# Nanobody mutations at a helical surface of SdhE

The site on SdhE, an FAD assembly factor from Alphaproteobacteria, mixes nonpolar and charged side chains on a mostly helical surface. A binder has to cover the former without stripping water from the latter and leaving them unpaired.

Target sequence: MAEAETGLDARRKRLIFRAWHRGTRETDLILGRFADAHVAEFSDADMADFERLLDVPDPDIFVWVTGAGPVPKEDVSPVVERLIAFHHQVR

Starting nanobody: QWQLVESGGGLVQAGGSLRLSCTASGFTLSLYVNGWYRQTAGNEREWVAFIYDGGKTNYADSVKGRFTISRDNAKNTVYLQMNSLKPEDTAVYYCATIDFRGGISASWGQGTPVTVSS

Predicted structure:
């Protein structure tokens, strides 16, 4: 029994790795922390949406997570909405 | 308290140049991500150019090759050199600083208007 194998498959491990290695410290923290918290529970559709999110330029992600502007219609997804909510904690 | 003050906007003919300045007080700009956004009436702010704390830069496709972002750490100032200006560059330009240390937040200046006439 591979109980040390925690249920994360290669696709999910790759997504977490990509999220932490986007190329800037700030974006790595934004996407990487979110991936650590959520990728294990993603559906196949969520994983596809997250893969697309990993191709979005950093400054667009900054606009969305800071609330400075809306997500364009072509980029809206439940995963993007959850990313924004993840970084907009109630204080 | 953190403050960002933009300057250098104005009226310019198409093909002309402007240099925008954004001076920070209350914090050290080079410790954060700094950038320029712009906004036209009735539309959302769009990003223009960014400079990261390590000096890496990024530009929107619409301004690549025409705009250059730079930072003078001694003056605590970030610049946007805008060349070959077009009427579609007409907007209010905002300086922003992204702080991610206690959560993700942005500090904004008041904006400096730029009008490019044809």
């Amino acid at each position: 029994m591979a109980e040390a194998e925690t249920g994360l498959d290669a696709r999910r491990k790759r997504l977490i790795f990509r999220a932490w290695h986007r190329g800037t410290r700030e974006t790595d923290l934004i996407l990487g922390r979110f991936a650590d918290a959520h990728v294990a529970e993603f559906s196949d559709a969520d994983m596809a949406d997250f893969e697309r999110l990993l191709d979005v330029p950093d400054p667009d992600i900054f606009v969305w997570v800071t609330g400075a502007g809306p997500v364009p219609k072509e980029d809206v997804s439940p995963v993007v909405e959850r990313l924004i909510a993840f970084h907009h904690q109630v204080r | 308290q953190w403050q960002l003050v933009e300057s250098g906007g104005g009226l310019v003919q198409a093909g002309g140049s402007l240099r925008l300045s954004c001076t920070a007080s209350g914090f050290t700009l080079s410790l954060y991500v700094n950038g320029w956004y712009r906004q036209t009436a009735g539309n959302e702010r769009e990003w223009v150019a960014f400079i990261y704390d390590g000096g890496k830069t990024n530009y929107a496709d619409s301004v690549k090759g025409r705009f250059t972002i730079s930072r003078d750490n001694a003056k605590n100032t970030v610049y946007l050199q805008m060349n070959s200006l077009k009427p579609e560059d007409t907007a209010v330009y905002y300086c922003a600083t992204i702080d991610f240390r206690g959560g993700i937040s942005a500090s904004w200046g008041q904006g400096t208007p730029v009008t490019v006439s044809s």

All structures and binding outcomes here come from computational prediction, and none has been measured. Numbering is sequential along each chain and follows no antibody scheme.

In the starting model, the binder's CDR2 lies against target Thr24, Pro59 and Phe62, while CDR1 meets target Glu26. CDR3 reaches target Leu29, Ile30, Val65 and Thr66, and framework residues add further packing. Each step mutates the running best, initially this starting nanobody.

## 1. L31V+Y52F

L31V+Y52F lowers predicted affinity, so the starting design stays. Binder Leu31 has no consistent contact, whereas Tyr52 packs against target Thr24 and Phe62 and hydrogen-bonds to Asp58. Phenylalanine cannot make that bond, a possible cost in this pose, but the variant is not placed reliably enough to tell.

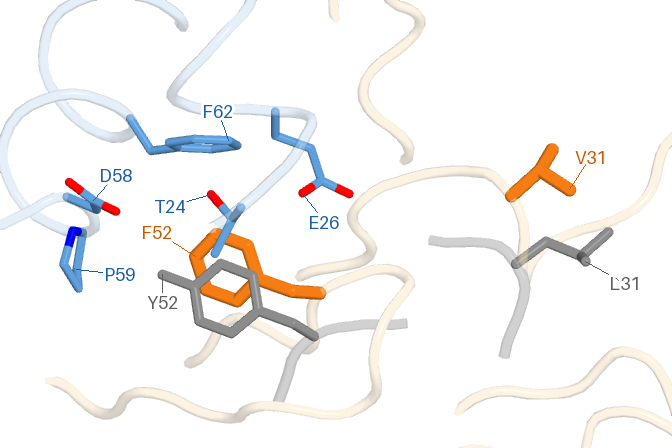
Y52F and L31V near target Thr24, Asp58 and Phe62, with old side chains gray, new ones orange and target residues blue. The close-ups each come from a single predicted structure, whose polar contacts are dashed; the text follows the consensus of the predictions, so the two can differ.

## 2. F100V+A106Y

F100V+A106Y has a large positive predicted effect and becomes the running best. Binder Val100 keeps the contacts with target Glu26 and Leu29 and adds Phe62. Binder Tyr106 hydrogen-bonds to the backbone of target Thr66, where alanine only packs.

The pose also shifts: binder Val33 gains target Phe62 and binder Trp47 gains target Ala68, while the binder's Trp47 and Phe50 both leave target Pro59. The gain may reflect this reseating, and neither mutation can be credited alone.

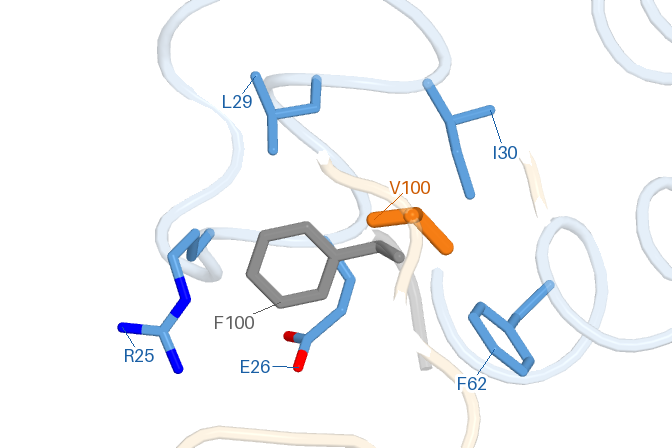
F100V with target Glu26, Leu29, Ile30 and Phe62.

## 3. D53E+V100F

With D53E+V100F, predicted affinity is far lower, and the pair is dropped. Binder Asp53 forms a salt bridge with target Arg25 but also lies near the like-charged Glu26. A longer acid could upset that balance, or the restored ring at binder position 100 could disturb the seating. No dependable pose emerges to distinguish these possibilities.

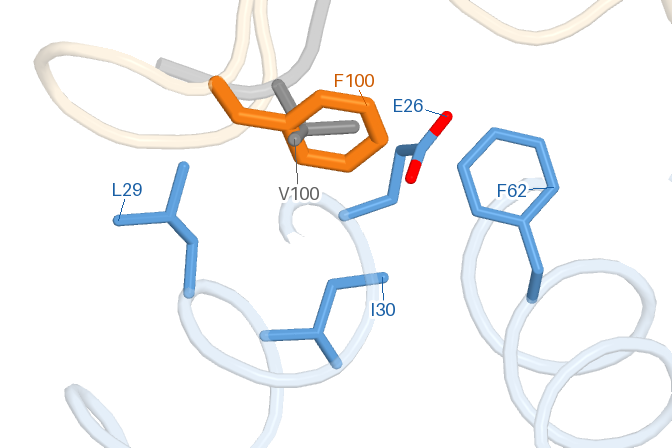
V100F beside target Glu26, Leu29, Ile30 and Phe62.

## 4. F50I+K56Y

The predicted effect of F50I+K56Y is strongly negative, and neither is kept. Binder Phe50 spans target Phe62, Val63 and Ala68, while binder Lys56 only grazes target Pro59. Isoleucine may cover that nonpolar patch less well than a flat ring, although the variant's placement is too uncertain to show this.

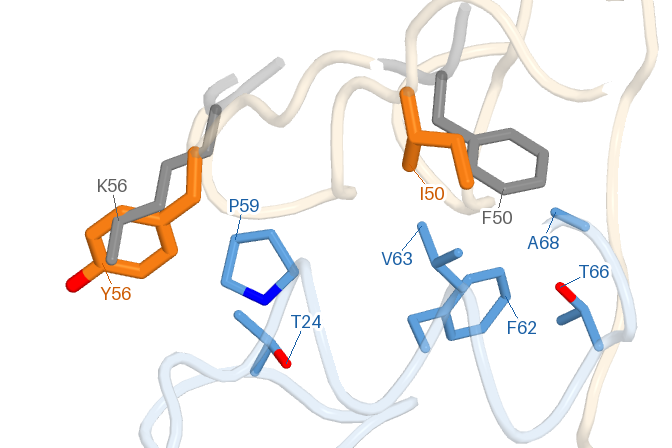
F50I and K56Y with target Pro59, Phe62, Val63 and Ala68.

## 5. L31F+N58D

L31F+N58D gives much lower predicted affinity and is set aside. Binder position 31 loses its backbone hydrogen bond to target Arg25. Binder Asp58 still rests on target Pro59 but lacks the asparagine's hydrogen bonds to the Pro59 backbone and to Asp60. Replacing an amide with a negative charge near that target acid plausibly contributes.

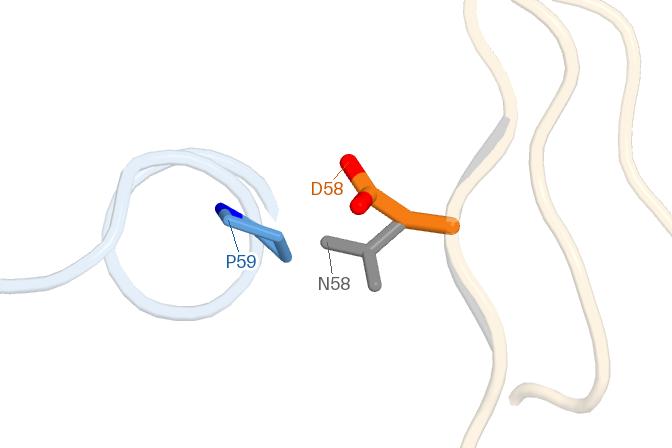
N58D at target Pro59, with the old binder laid onto the new pose.

## 6. Y52R+Y106F

Y52R+Y106F leaves predicted affinity about level, so the running best stands. Binder Arg52 gives up target Pro59, keeps Phe62 and forms a salt bridge with Glu26. Binder Phe106, lacking a hydroxyl, loses the hydrogen bond to target Thr66. Gains and losses may cancel, or both changes may matter little.

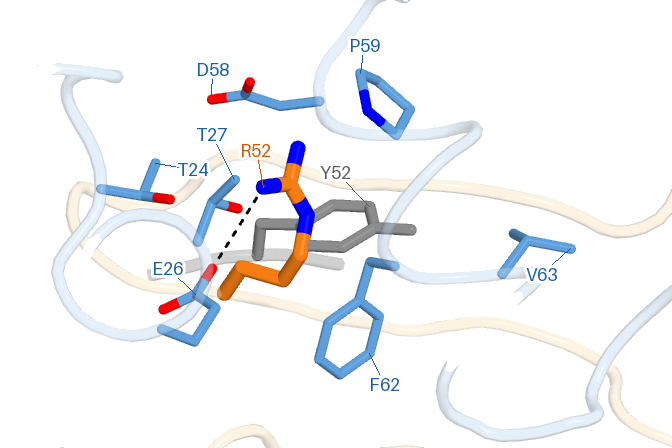
Y52R among target Glu26, Pro59 and Phe62.

## 7. F50Y+I98T

For F50Y+I98T the predicted effect is large and negative, and the pair is discarded. Binder Phe50 and Ile98 both press against target Phe62, and each mutation brings a hydroxyl to this nonpolar contact. Burying unpaired polar groups is generally costly, but without a credible pose that explanation remains an inference.

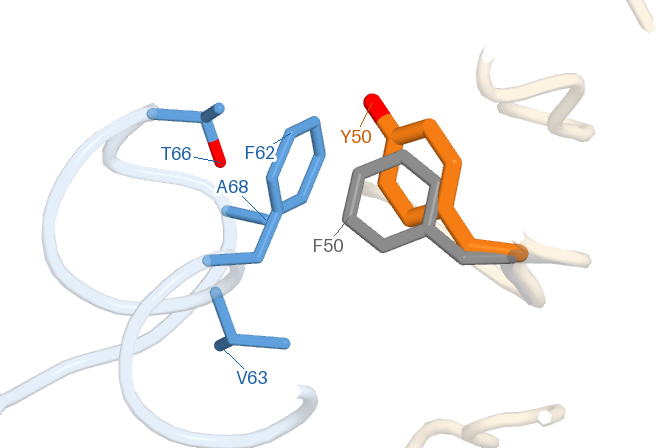
F50Y near target Phe62, Val63 and Ala68, with the variant laid onto the earlier design's pose.

## 8. Y52F+D99Y

Y52F+D99Y raises predicted affinity and is carried forward. Binder Phe52 loses the hydrogen bond to the target's Pro59 backbone but still packs against Pro59 and Phe62. Binder Tyr99 brushes target Glu26, whereas the aspartate has no steady partner, and binder Val100 trades target Phe62 for Ile30.

Removing a negative charge near target Glu26 may help. Y52F also appears in step 1, with a different partner and starting pose, so neither result belongs to it alone.

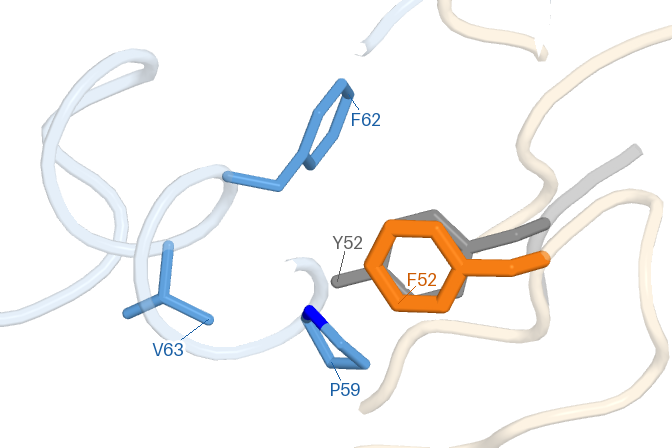
Y52F against target Pro59, Phe62 and Val63.

## 9. L31V+N58T

The predicted effect of L31V+N58T is positive, and both join the running best. Binder Val31, like the leucine, only skims target Arg25 and Glu26. Binder Thr58 stays against target Pro59 without the asparagine's hydrogen bond to its backbone. These contacts do not explain the gain, but they suggest that losing this bond is not enough to account for step 5.

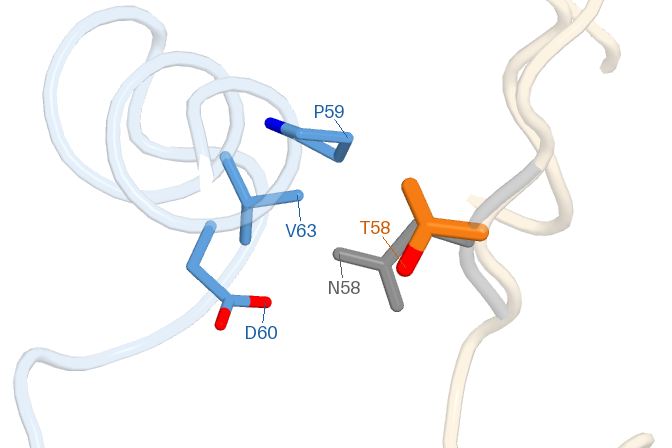
N58T with target Pro59, Asp60 and Val63.

## 10. F52Y+Y99D

F52Y+Y99D, which reverses step 8, makes predicted affinity far lower and is not retained. Binder Tyr52 regains its hydrogen bond to the target's Pro59 backbone, but binder Asp99 makes no lasting contact. Target Arg25 loses its packing with binder Tyr32 and now has the like-charged binder Arg101 nearby. An added hydrogen bond evidently does not guarantee a better design.

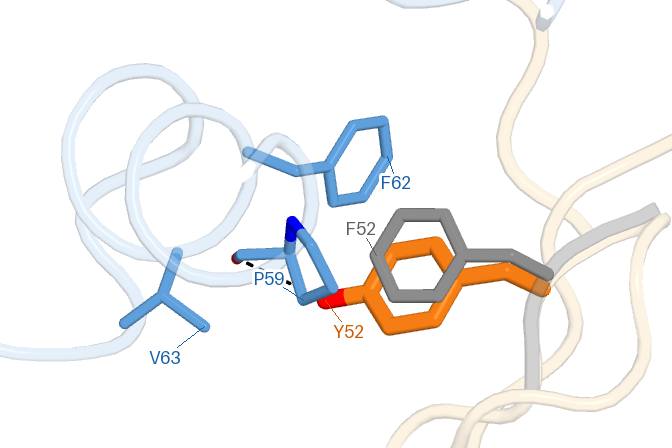
F52Y next to target Pro59, Phe62 and Val63.

## 11. V31Q+Y106V

After V31Q+Y106V, predicted affinity is lower, and the running best is unchanged. Binder Gln31 hardly reaches target Glu26, and its neighbour Tyr32 loses target Arg25. Binder Val106 exchanges a faint contact with target Thr66 for packing against Val90, which binder Ile104 also gains. These contacts near the target's C-terminus apparently do not compensate.

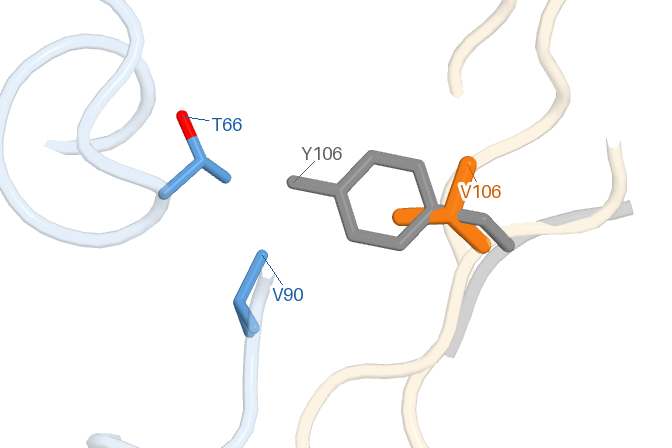
Y106V with target Thr66 and Val90.

## 12. V33H+I98V

V33H+I98V has a strongly negative predicted effect and is dropped. Binder Val33 contacts target Glu26 and Phe62, and binder Ile98 meets the same ring. Histidine is larger and more polar than valine, while I98V removes a carbon. Either could spoil the fit, though the variant yields no trustworthy pose.

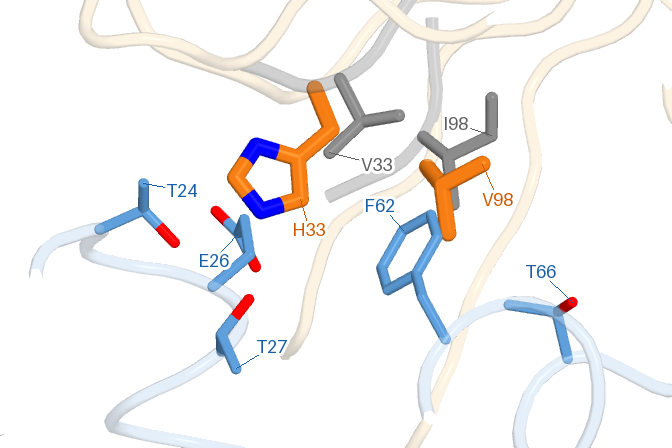
V33H and I98V around target Glu26, Phe62 and Thr66.

## 13. I98F+Y99R

With I98F+Y99R, predicted affinity falls sharply, so neither is kept. Binder Phe98 retains target Phe62 and adds Thr66, while binder Arg99 only grazes target Glu26 and forms no salt bridge. Binder Tyr32 again loses target Arg25. The ring may fit poorly despite its added contact, and the new positive charge may be unwelcome near that target arginine.

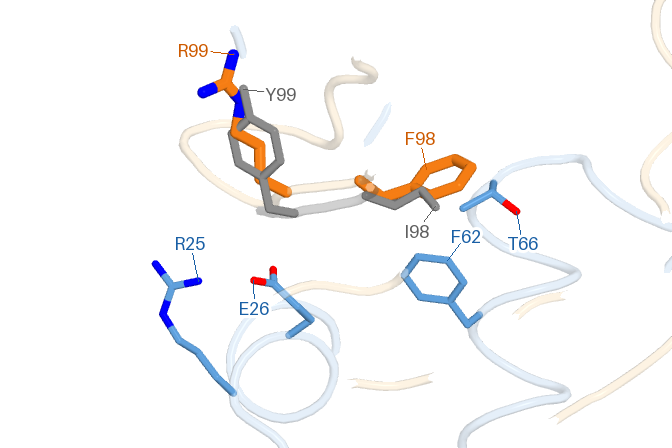
I98F and Y99R with target Arg25, Glu26, Phe62 and Thr66.

## 14. Y32G+V100F

Y32G+V100F is roughly neutral in predicted effect and is not adopted. Binder Gly32 gives up the packing against target Arg25. Binder Phe100 keeps the valine's backbone hydrogen bond to target Arg25 and its contacts with Glu26, Leu29 and Ile30, and the backbone of binder Gly102 gains a bond to target Arg33. Phenylalanine is thus tolerated here, which cautions against attributing steps 2 and 3 to position 100 alone.

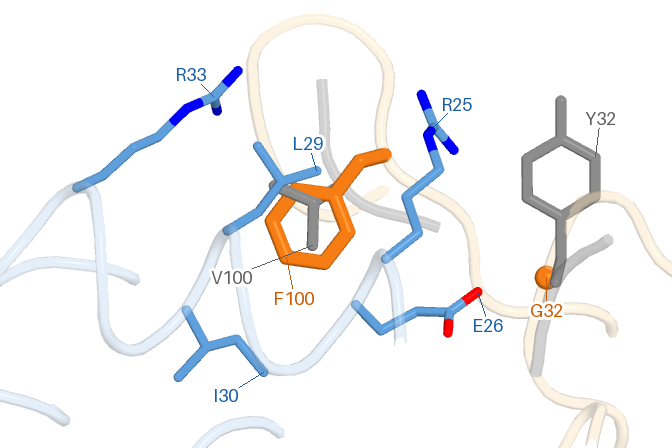
V100F and Y32G near target Arg25, Glu26, Leu29, Ile30 and Arg33.

## 15. I98A+I104L

I98A+I104L produces much lower predicted affinity and is discarded. Binder Ala98 still touches target Phe62, but a methyl group offers little surface. Binder Leu104 keeps target Val65 and swaps Ile30 for Thr66. Thinner packing at one position and altered branching at the other are both plausible causes.

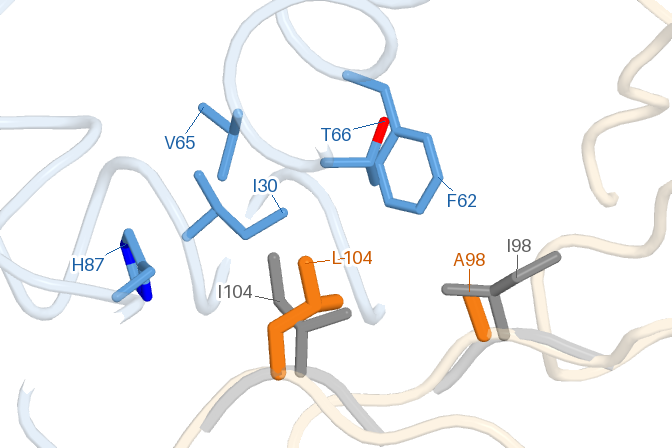
I104L and I98A with target Ile30, Phe62, Val65 and Thr66.

## 16. I98S+I104Y

The predicted effect of I98S+I104Y is strongly negative, and the running best holds. The two binder isoleucines together cover target Ile30, Phe62 and Val65. A small polar serine and a bulky tyrosine probably match this nonpolar surface poorly, but the variant cannot be positioned with confidence.

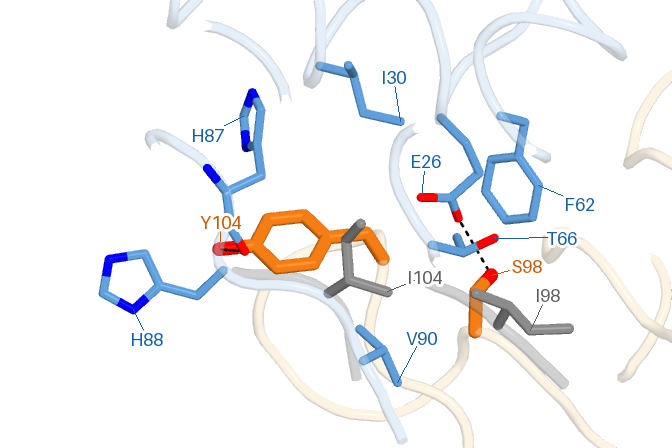
I104Y and I98S near target Ile30, Phe62, Thr66 and His87.

## 17. F52V+K56S

F52V+K56S lowers predicted affinity and is left behind. Binder Val52 touches target Asp58 and Pro59 but no longer reaches Phe62, while binder Ser56 preserves the lysine's contact with target Pro59. Elsewhere, binder Val100 loses target Glu26. Reduced cover of the target's Phe62 ring may contribute.

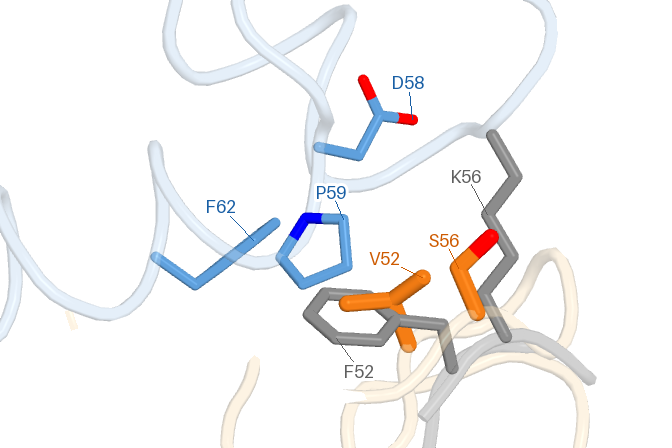
F52V and K56S beside target Asp58, Pro59 and Phe62.

## 18. I98L+Y99F

For I98L+Y99F the predicted effect is negative, and neither is carried forward. Binder Leu98 keeps target Phe62 and adds Thr66, and binder Phe99 skims target Arg25 and Glu26 as the tyrosine does. The contacts leave the decline unexplained, although side-chain branching or the missing hydroxyl may matter.

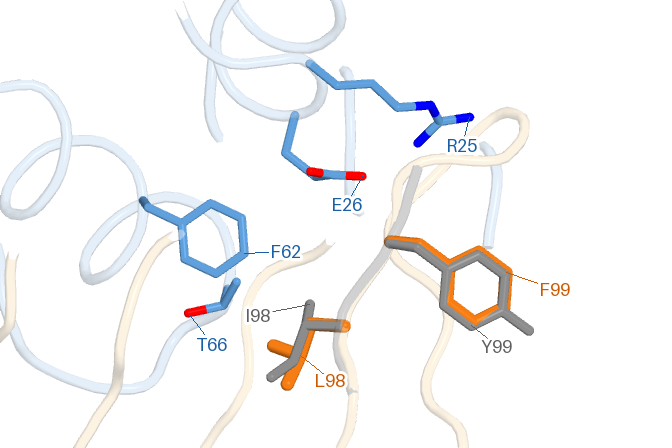
I98L and Y99F with target Arg25, Glu26, Phe62 and Thr66.

## The resulting design

The overall best is the design from step 9, which carries L31V+Y52F+N58T+D99Y+F100V+A106Y. Its predicted affinity is far higher than that of the start, and its interface is modelled with confidence.

Final nanobody: QWQLVESGGGLVQAGGSLRLSCTASGFTLSVYVNGWYRQTAGNEREWVAFIFDGGKTTYADSVKGRFTISRDNAKNTVYLQMNSLKPEDTAVYYCATIYVRGGISYSWGQGTPVTVSS

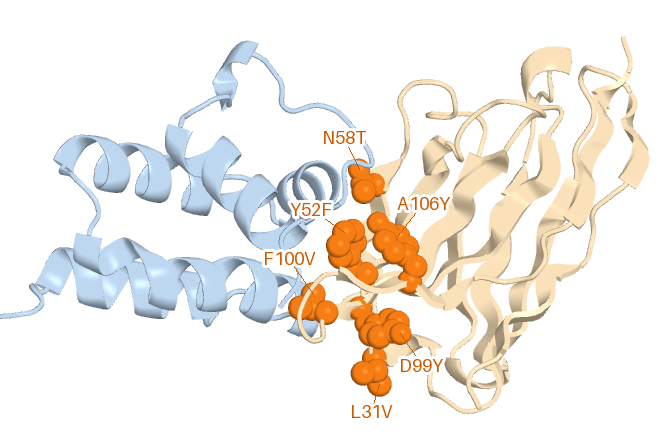
The final complex, with the target pale blue, the binder pale orange and side chains that differ from the start as orange spheres.

## What this target wants

The predictions favor a closely fitted nonpolar surround for target Phe62, built from binder Val33, Phe50, Phe52 and Ile98. This means compact branched side chains at positions 33 and 98 and rings at 50 and 52, although an arginine at 52 that still reaches the target ring is tolerated in one pair. Every pair that replaces binder Ile98 lowers predicted affinity, but paired mutations leave each single-position preference an inference.

Around this core, the favored design sets binder Trp47 against target Val63 and Ala68, and binder Lys56 and an uncharged Thr58 against target Pro59. Binder position 100 takes valine or phenylalanine over target Leu29 and Ile30, and binder Ile104 covers target Ile30 and Val65. Tyrosine is the favored residue among those tried at binder position 99, and the CDR3 backbone hydrogen-bonds to target Arg25 and Arg33.

The predictions disfavor pairs that put polar groups or very different sizes at binder positions 33, 50 and 98, replace Ile104, or place aspartate at 58 or 99. They favor preserving the fit around target Phe62 over simply adding hydrogen bonds or peripheral contacts.